# A minibinder against an HTH hxlR-type domain-containing protein

The surface that the binder covered on its target, an HTH hxlR-type domain-containing protein from Actinomycetes, consisted mainly of two helices and an adjoining loop. It combined hydrophobic side chains and glycines with a number of charged residues, mostly arginines. All structures and binding outcomes came from prediction, not measurement.

Target sequence: MDARPEGVVTGVWHDGAVPGPIVVGRPRECSIADALAVIGDRWSLLIVRELGFGVTRFTDIRSNTGAPREILTARLRKLEAEGVIIRTPYQQRPARFEYSLTDAGRQLGPVLQTLRGWGEAFA

Starting binder, 72 residues: DKDAIEQAENFGILDDFRSEIKKLSDDELRAKGEELKALLAKAESEGDSEKYRTVLRKLIEEVREERARRAQ

The binder's first helix set Phe11 between the two target helices, and its second reached target Gln113 and Arg116. Its fourth helix and the preceding loop covered target Phe53 to Arg57.

## The pocket between the target helices

The first design carried Phe11Pro. Binder Phe11 had rested in a pocket formed by target Val48, Gly52, Leu101, Arg106, Gly109 and Leu112. Once the binder acquired proline, the complex was predicted to be far less stable, and the starting design was kept. No reliable binding arrangement emerged. Proline probably left the pocket unfilled and may also have disturbed the helix.

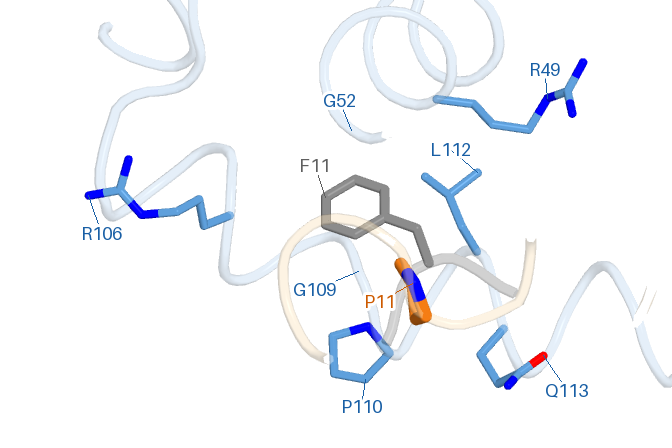
Phe11Pro overlaid on the earlier pose near target Gly52, Gly109 and Leu112, with the old side chain gray, the new one orange and target residues blue. Dashes in these pictures mark polar contacts in a single prediction; some don't hold up in repeat predictions, and the text doesn't count them.

## The target loop and its neighbours

Asp48Gln + Lys51Gln altered the binder's loop and fourth helix. Asp48 had formed a salt bridge with target Arg57 but lay near the like charge of target Asp60, while Lys51 had only grazed target Phe53 and Gly54. This variant's predicted grip was tighter, and it became the best design so far. Gln48 hydrogen-bonded to target Asp60, and Gln51 bonded to the backbone of target Gly52 while resting on Gly54. Relief of repulsion, the new bonds or both could account for the gain.

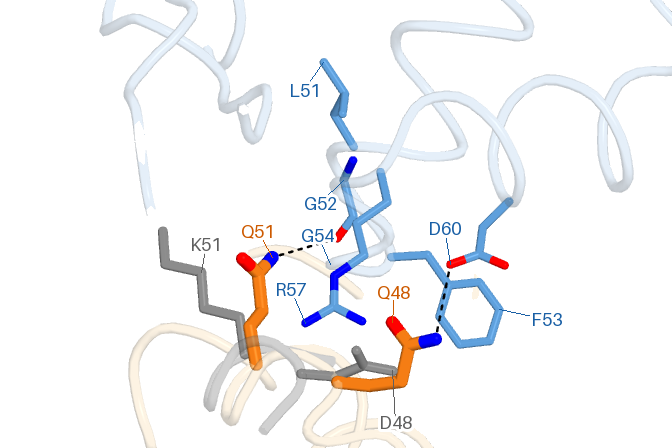
Asp48Gln + Lys51Gln with target Gly52, Gly54, Arg57 and Asp60.

Gln7Lys + Gln48Lys replaced two hydrogen-bonding residues. Gln7, in the first helix, had bonded to the backbone of target Gly52 and touched Arg106; Gln48 had bonded to target Asp60. When the lysines were introduced, the modelled complex was weaker, and neither was kept. Lys7 lost the backbone bond, and Lys48 paired with target Asp60 but approached target Arg57. Either charge at binder position 48 thus seemed to meet a repelling neighbour.

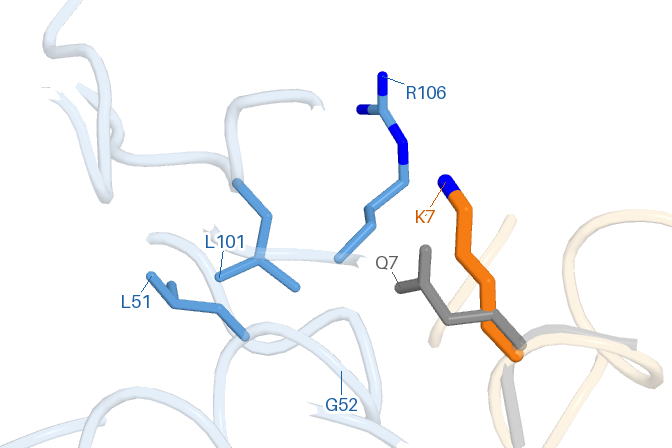
Gln7Lys with target Gly52 and Arg106.

Gln51Met + Leu56Val changed the fourth helix, where Gln51 had bonded to target Gly52 and Leu56 had brushed target Phe53. With these edits, the complex was computed to be less stable, and they were dropped. Met51 still lay against target Gly54 without the hydrogen bond, and Val56 made no lasting contact. Either loss could have mattered.

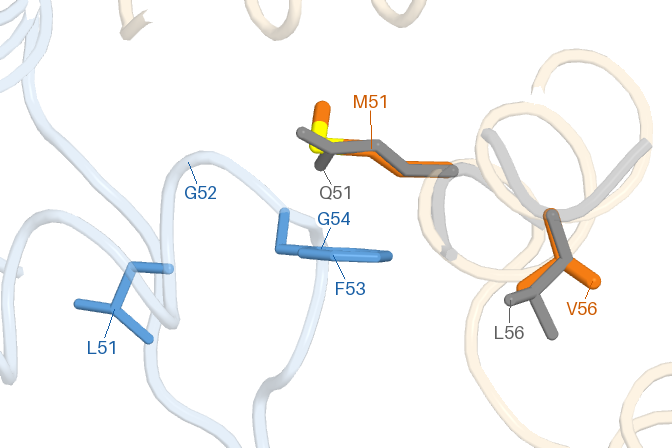
Gln51Met + Leu56Val with target Gly52, Phe53 and Gly54.

## The pocket and its rim

In Phe11Arg + Asp16Ile, the binder exchanged its pocket residue and a second-helix aspartate that had paired with target Arg49 and touched Arg116. The expected grip was far looser, and the pair was discarded. The binder had no dependable placement. Burying a charge among hydrophobic residues was a plausible cost, as was removing the salt bridge.

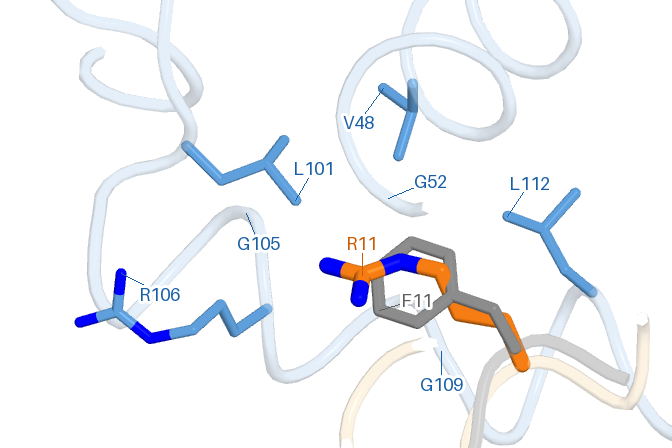
Phe11Arg overlaid on the earlier pose among target Val48, Leu101 and Leu112.

Phe11Ile put a branched hydrophobic side chain where the ring had met target Val48, Leu101 and Leu112. With isoleucine introduced, the predicted complex was far weaker, so Phe11 stayed. No convincing pose was found. Hydrophobicity alone appeared insufficient, perhaps because a flat ring can lie closely against glycines such as target Gly52 and Gly109.

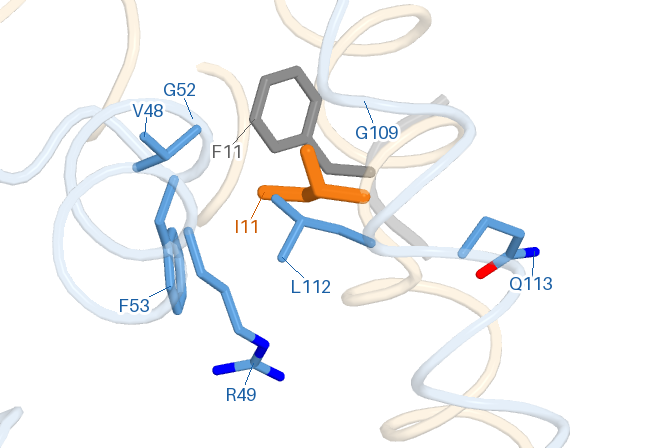
Phe11Ile with target Val48, Gly52, Gly109 and Leu112.

Glu9Asp + Phe11Tyr shortened a first-helix residue that had skimmed target Gln113 and added a hydroxyl to the ring in the pocket. Given both edits, the complex was predicted to be far less stable, and neither was retained. Its geometry was uncertain. The pocket may have lacked room or a partner for the hydroxyl, although tyrosine was not tested alone.

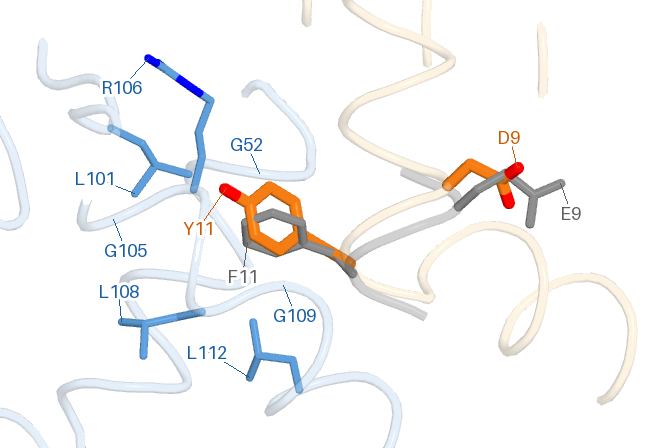
Glu9Asp + Phe11Tyr with target Leu101, Gly105 and Gly109.

Gly12Trp + Ala38Glu involved the glycine between the binder's first two helices, in faint contact with target Gln113 and Arg116, and a third-helix alanine with no regular target contact. The modelled grip was far looser, and the design was set aside. No clear binding mode remained. Crowding at binder position 12 seemed the likelier cause.

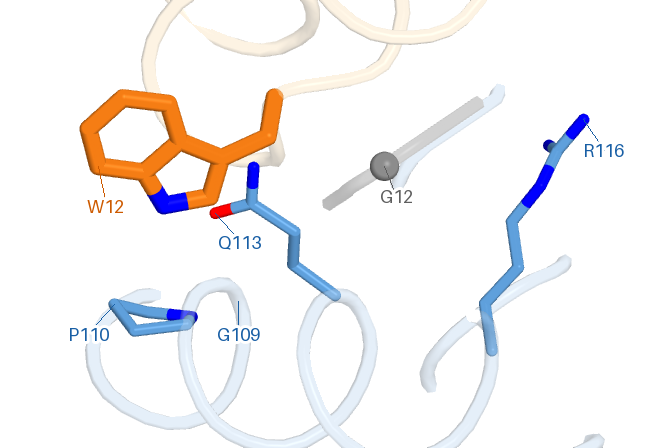
Gly12Trp with target Pro110, Gln113 and Arg116.

Gln7Glu + Gly12Leu changed the same glycine and the amide that had bonded to target Gly52. When they were introduced, the computed complex was far weaker, and both were rejected. The binder could not be placed with confidence. Charged glutamate cannot donate a hydrogen bond to a backbone carbonyl, and leucine may have strained the binder's turn.

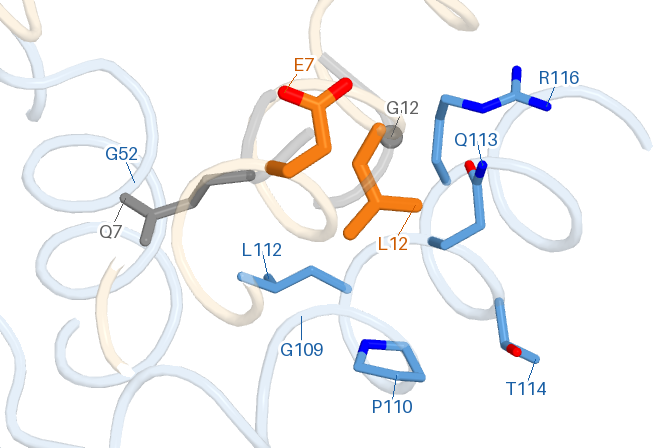
Gln7Glu + Gly12Leu overlaid on the earlier pose near target Gly52, Gln113 and Arg116.

## Along target Gln113, Arg116 and Glu120

Asp15Asn + Gln51Arg spanned both sides of the site. Asp15, in the second helix, had bonded to target Gln113 and leaned on Arg116, while Gln51 had held the backbone of target Gly52. Once the binder acquired the pair, the complex was expected to be far less stable, and the edits were dropped. Asn15 had no steady contact and Arg51 scarcely reached the target loop. A new salt bridge from binder Asp16 to target Arg116 apparently did not compensate.

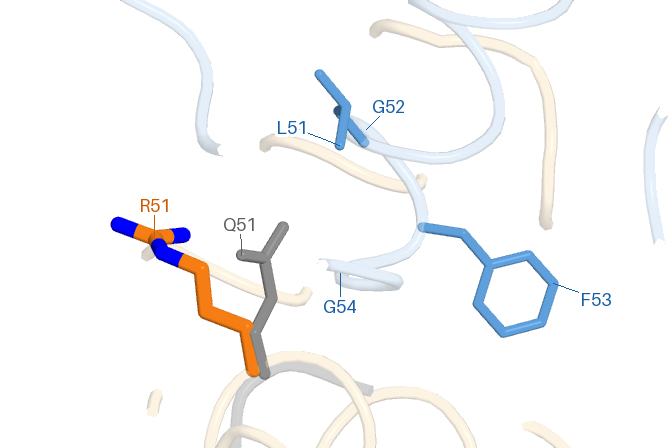
Gln51Arg with target Gly52, Phe53 and Gly54.

Asp16Glu + Ser19Phe enlarged two second-helix residues. Asp16 had paired with target Arg49 and touched Arg116; Ser19 had hardly reached target Arg116 and Glu120. The variant's predicted grip was tighter, making it the best design so far. Glu16 preserved the aspartate's contacts, Phe19 settled against target Glu120, and binder Glu9 gained a backbone hydrogen bond to target Gln113. The ring's added packing plausibly helped, though the longer acid may have contributed.

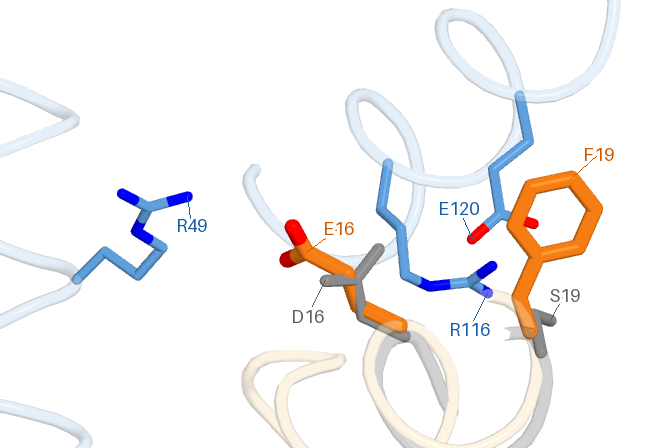
Asp16Glu + Ser19Phe with target Arg49, Arg116 and Glu120.

Gly12Asp + Glu46Asn altered the glycine near target Gln113 and Arg116, and a third-helix residue with a backbone hydrogen bond to target Arg57. With these introduced, the modelled complex was far weaker, and neither was carried forward. No trustworthy pose resulted. Even an acid that might have paired with target Arg116 seemed unable to stand in for glycine, though the second edit clouded that inference.

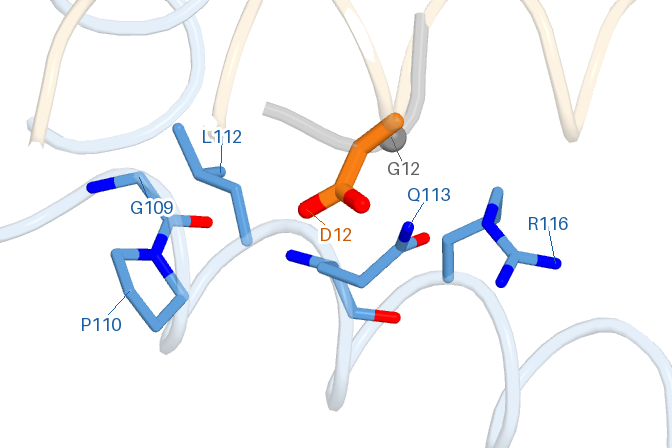
Gly12Asp overlaid on the earlier pose near target Gln113 and Arg116.

Phe19Ile replaced only the ring that had lain against target Glu120. With this edit, the complex was predicted to be far less stable, so Phe19 remained. Ile19 merely brushed target Arg116 and Glu120, and binder Asp15 lost its packing against that arginine. The backbone bond to target Gln113 shifted from binder Glu9 to Gly12. Isoleucine probably lacked the ring's reach and broad face.

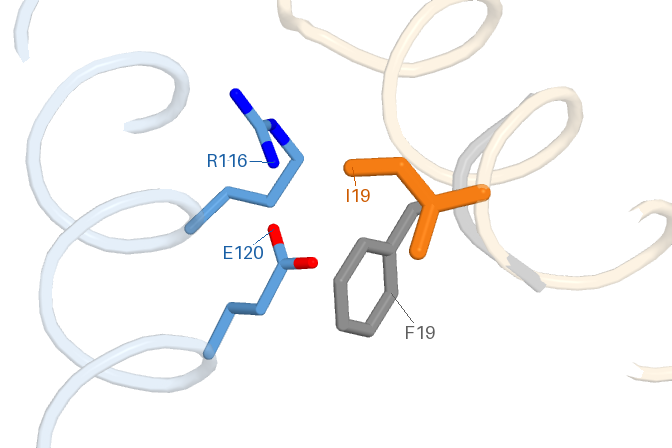
Phe19Ile with target Arg116 and Glu120.

Glu9Asp + Phe19Ser exchanged the same ring and the residue with a backbone bond to target Gln113. The computed grip was far looser, and the pair was discarded. Asp9 kept that bond, Ser19 hydrogen-bonded to target Glu120, and binder Asn10 met target Pro110, but binder Asp15 again lost its packing on target Arg116. A small polar contact appeared to be a poor substitute for aromatic packing.

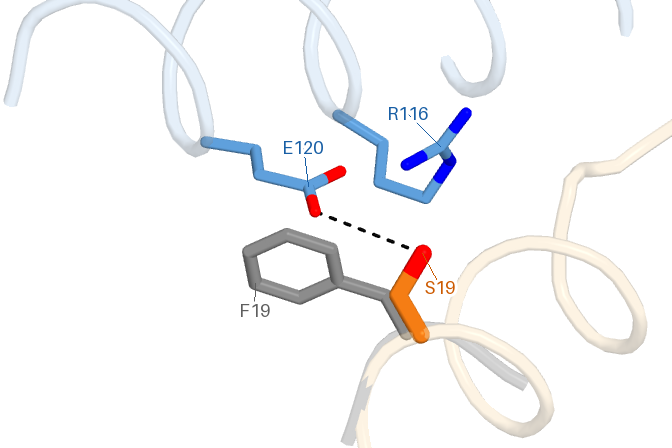
Phe19Ser with target Arg116 and Glu120.

## From target Phe53 to the pocket

Ile13Met + Tyr52Gln changed two binder residues that had pressed on target Phe53, from the second and fourth helices respectively. Tyr52 had also covered target Gly54 and Val55. When both were introduced, the predicted complex was far weaker, and they were not kept. The binder found no well-defined position, possibly because its hydrophobic cover over target Phe53 had been disrupted.

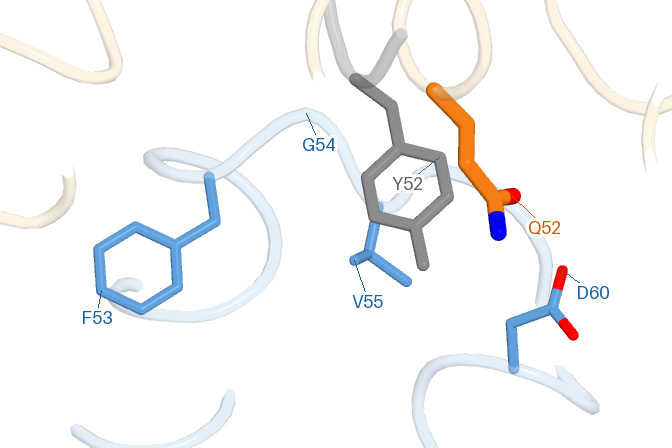
Tyr52Gln with target Phe53, Gly54 and Val55.

Gln7Met replaced the first-helix amide that had touched target Gly52 and bonded to its backbone. Once the binder acquired methionine, the complex was predicted to be more stable, and this became the best design so far. Met7 lay against target Gly52 and Arg106, while binder Gln51 gained contact with target Phe53. Flexible nonpolar packing at the pocket's edge apparently outweighed the lost hydrogen bond.

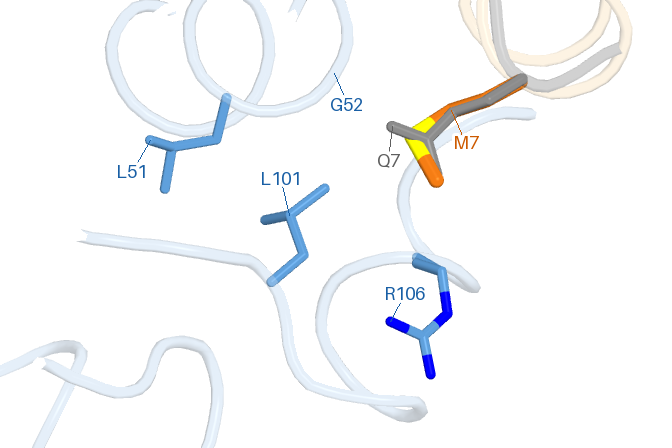
Gln7Met with target Gly52, Leu101 and Arg106.

Gly12Gln changed only the binder glycine that had lightly touched target Gln113 and Arg116. The variant's expected grip was far looser, and glycine was retained. No reliable arrangement was obtained. Together with the designs containing tryptophan, leucine and aspartate there, this suggested that the turn either had no room for a side chain or needed backbone angles that favor glycine.

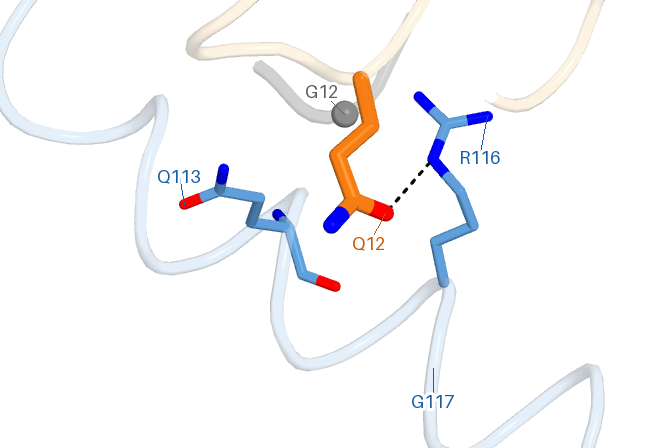
Gly12Gln with target Gln113, Arg116 and Gly117.

Phe11Asn + Gly47Arg replaced the ring in the pocket and a binder loop glycine with a backbone bond to target Arg57. With the pair introduced, the modelled complex was far weaker, and the best design so far stood. The binding geometry was unresolved. Asparagine was probably too small and polar for the pocket, and Arg47 may have been repelled by target Arg57.

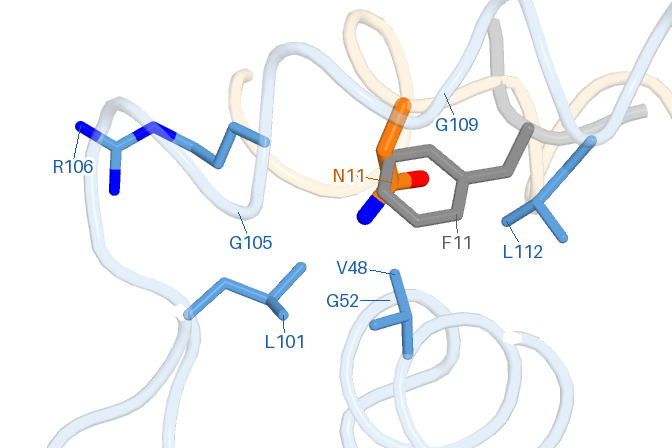
Phe11Asn with target Val48, Leu101 and Leu112.

## The interface as a whole

The best design overall carried Gln7Met + Asp16Glu + Ser19Phe + Asp48Gln + Lys51Gln. It was predicted to bind far better than the starting design, with a confidently modelled interface.

Final sequence: DKDAIEMAENFGILDEFRFEIKKLSDDELRAKGEELKALLAKAESEGQSEQYRTVLRKLIEEVREERARRAQ

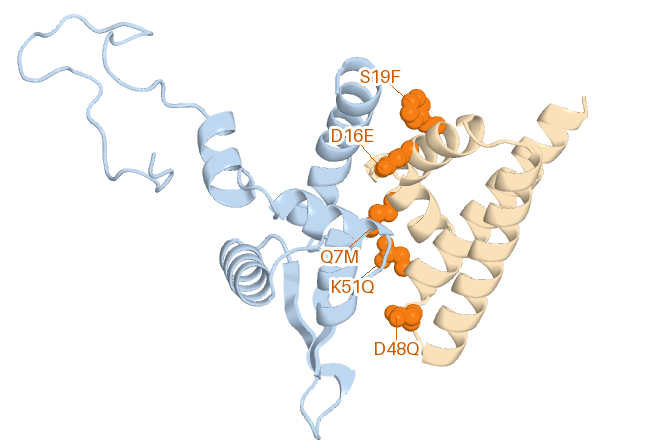
The final complex, with the target pale blue, the binder pale orange and side chains that differ from the start as orange spheres.

The predictions favored a binder with phenylalanine at position 11 to fill the target's pocket, followed by glycine at 12; every design that replaced either fared far worse. They also favored methionine at binder position 7, at the pocket's edge, and phenylalanine at 19, against target Glu120. Binder Ile13, Tyr52, Val55 and Leu59 supplied a hydrophobic cover for target Phe53, although none was tested individually.

Among polar contacts, the predictions favored neutral glutamines at binder positions 48 and 51, bonding to target Asp60 and the Gly52 backbone, and acids at binder positions 15 and 16, facing target Gln113, Arg116 and Arg49. These preferences rested on paired edits and were less certain. The changes to avoid were a substitute for the pocket phenylalanine, a side chain at 12, a smaller residue at 19 and, more tentatively, a charge at 48 or loss of the ring at 52.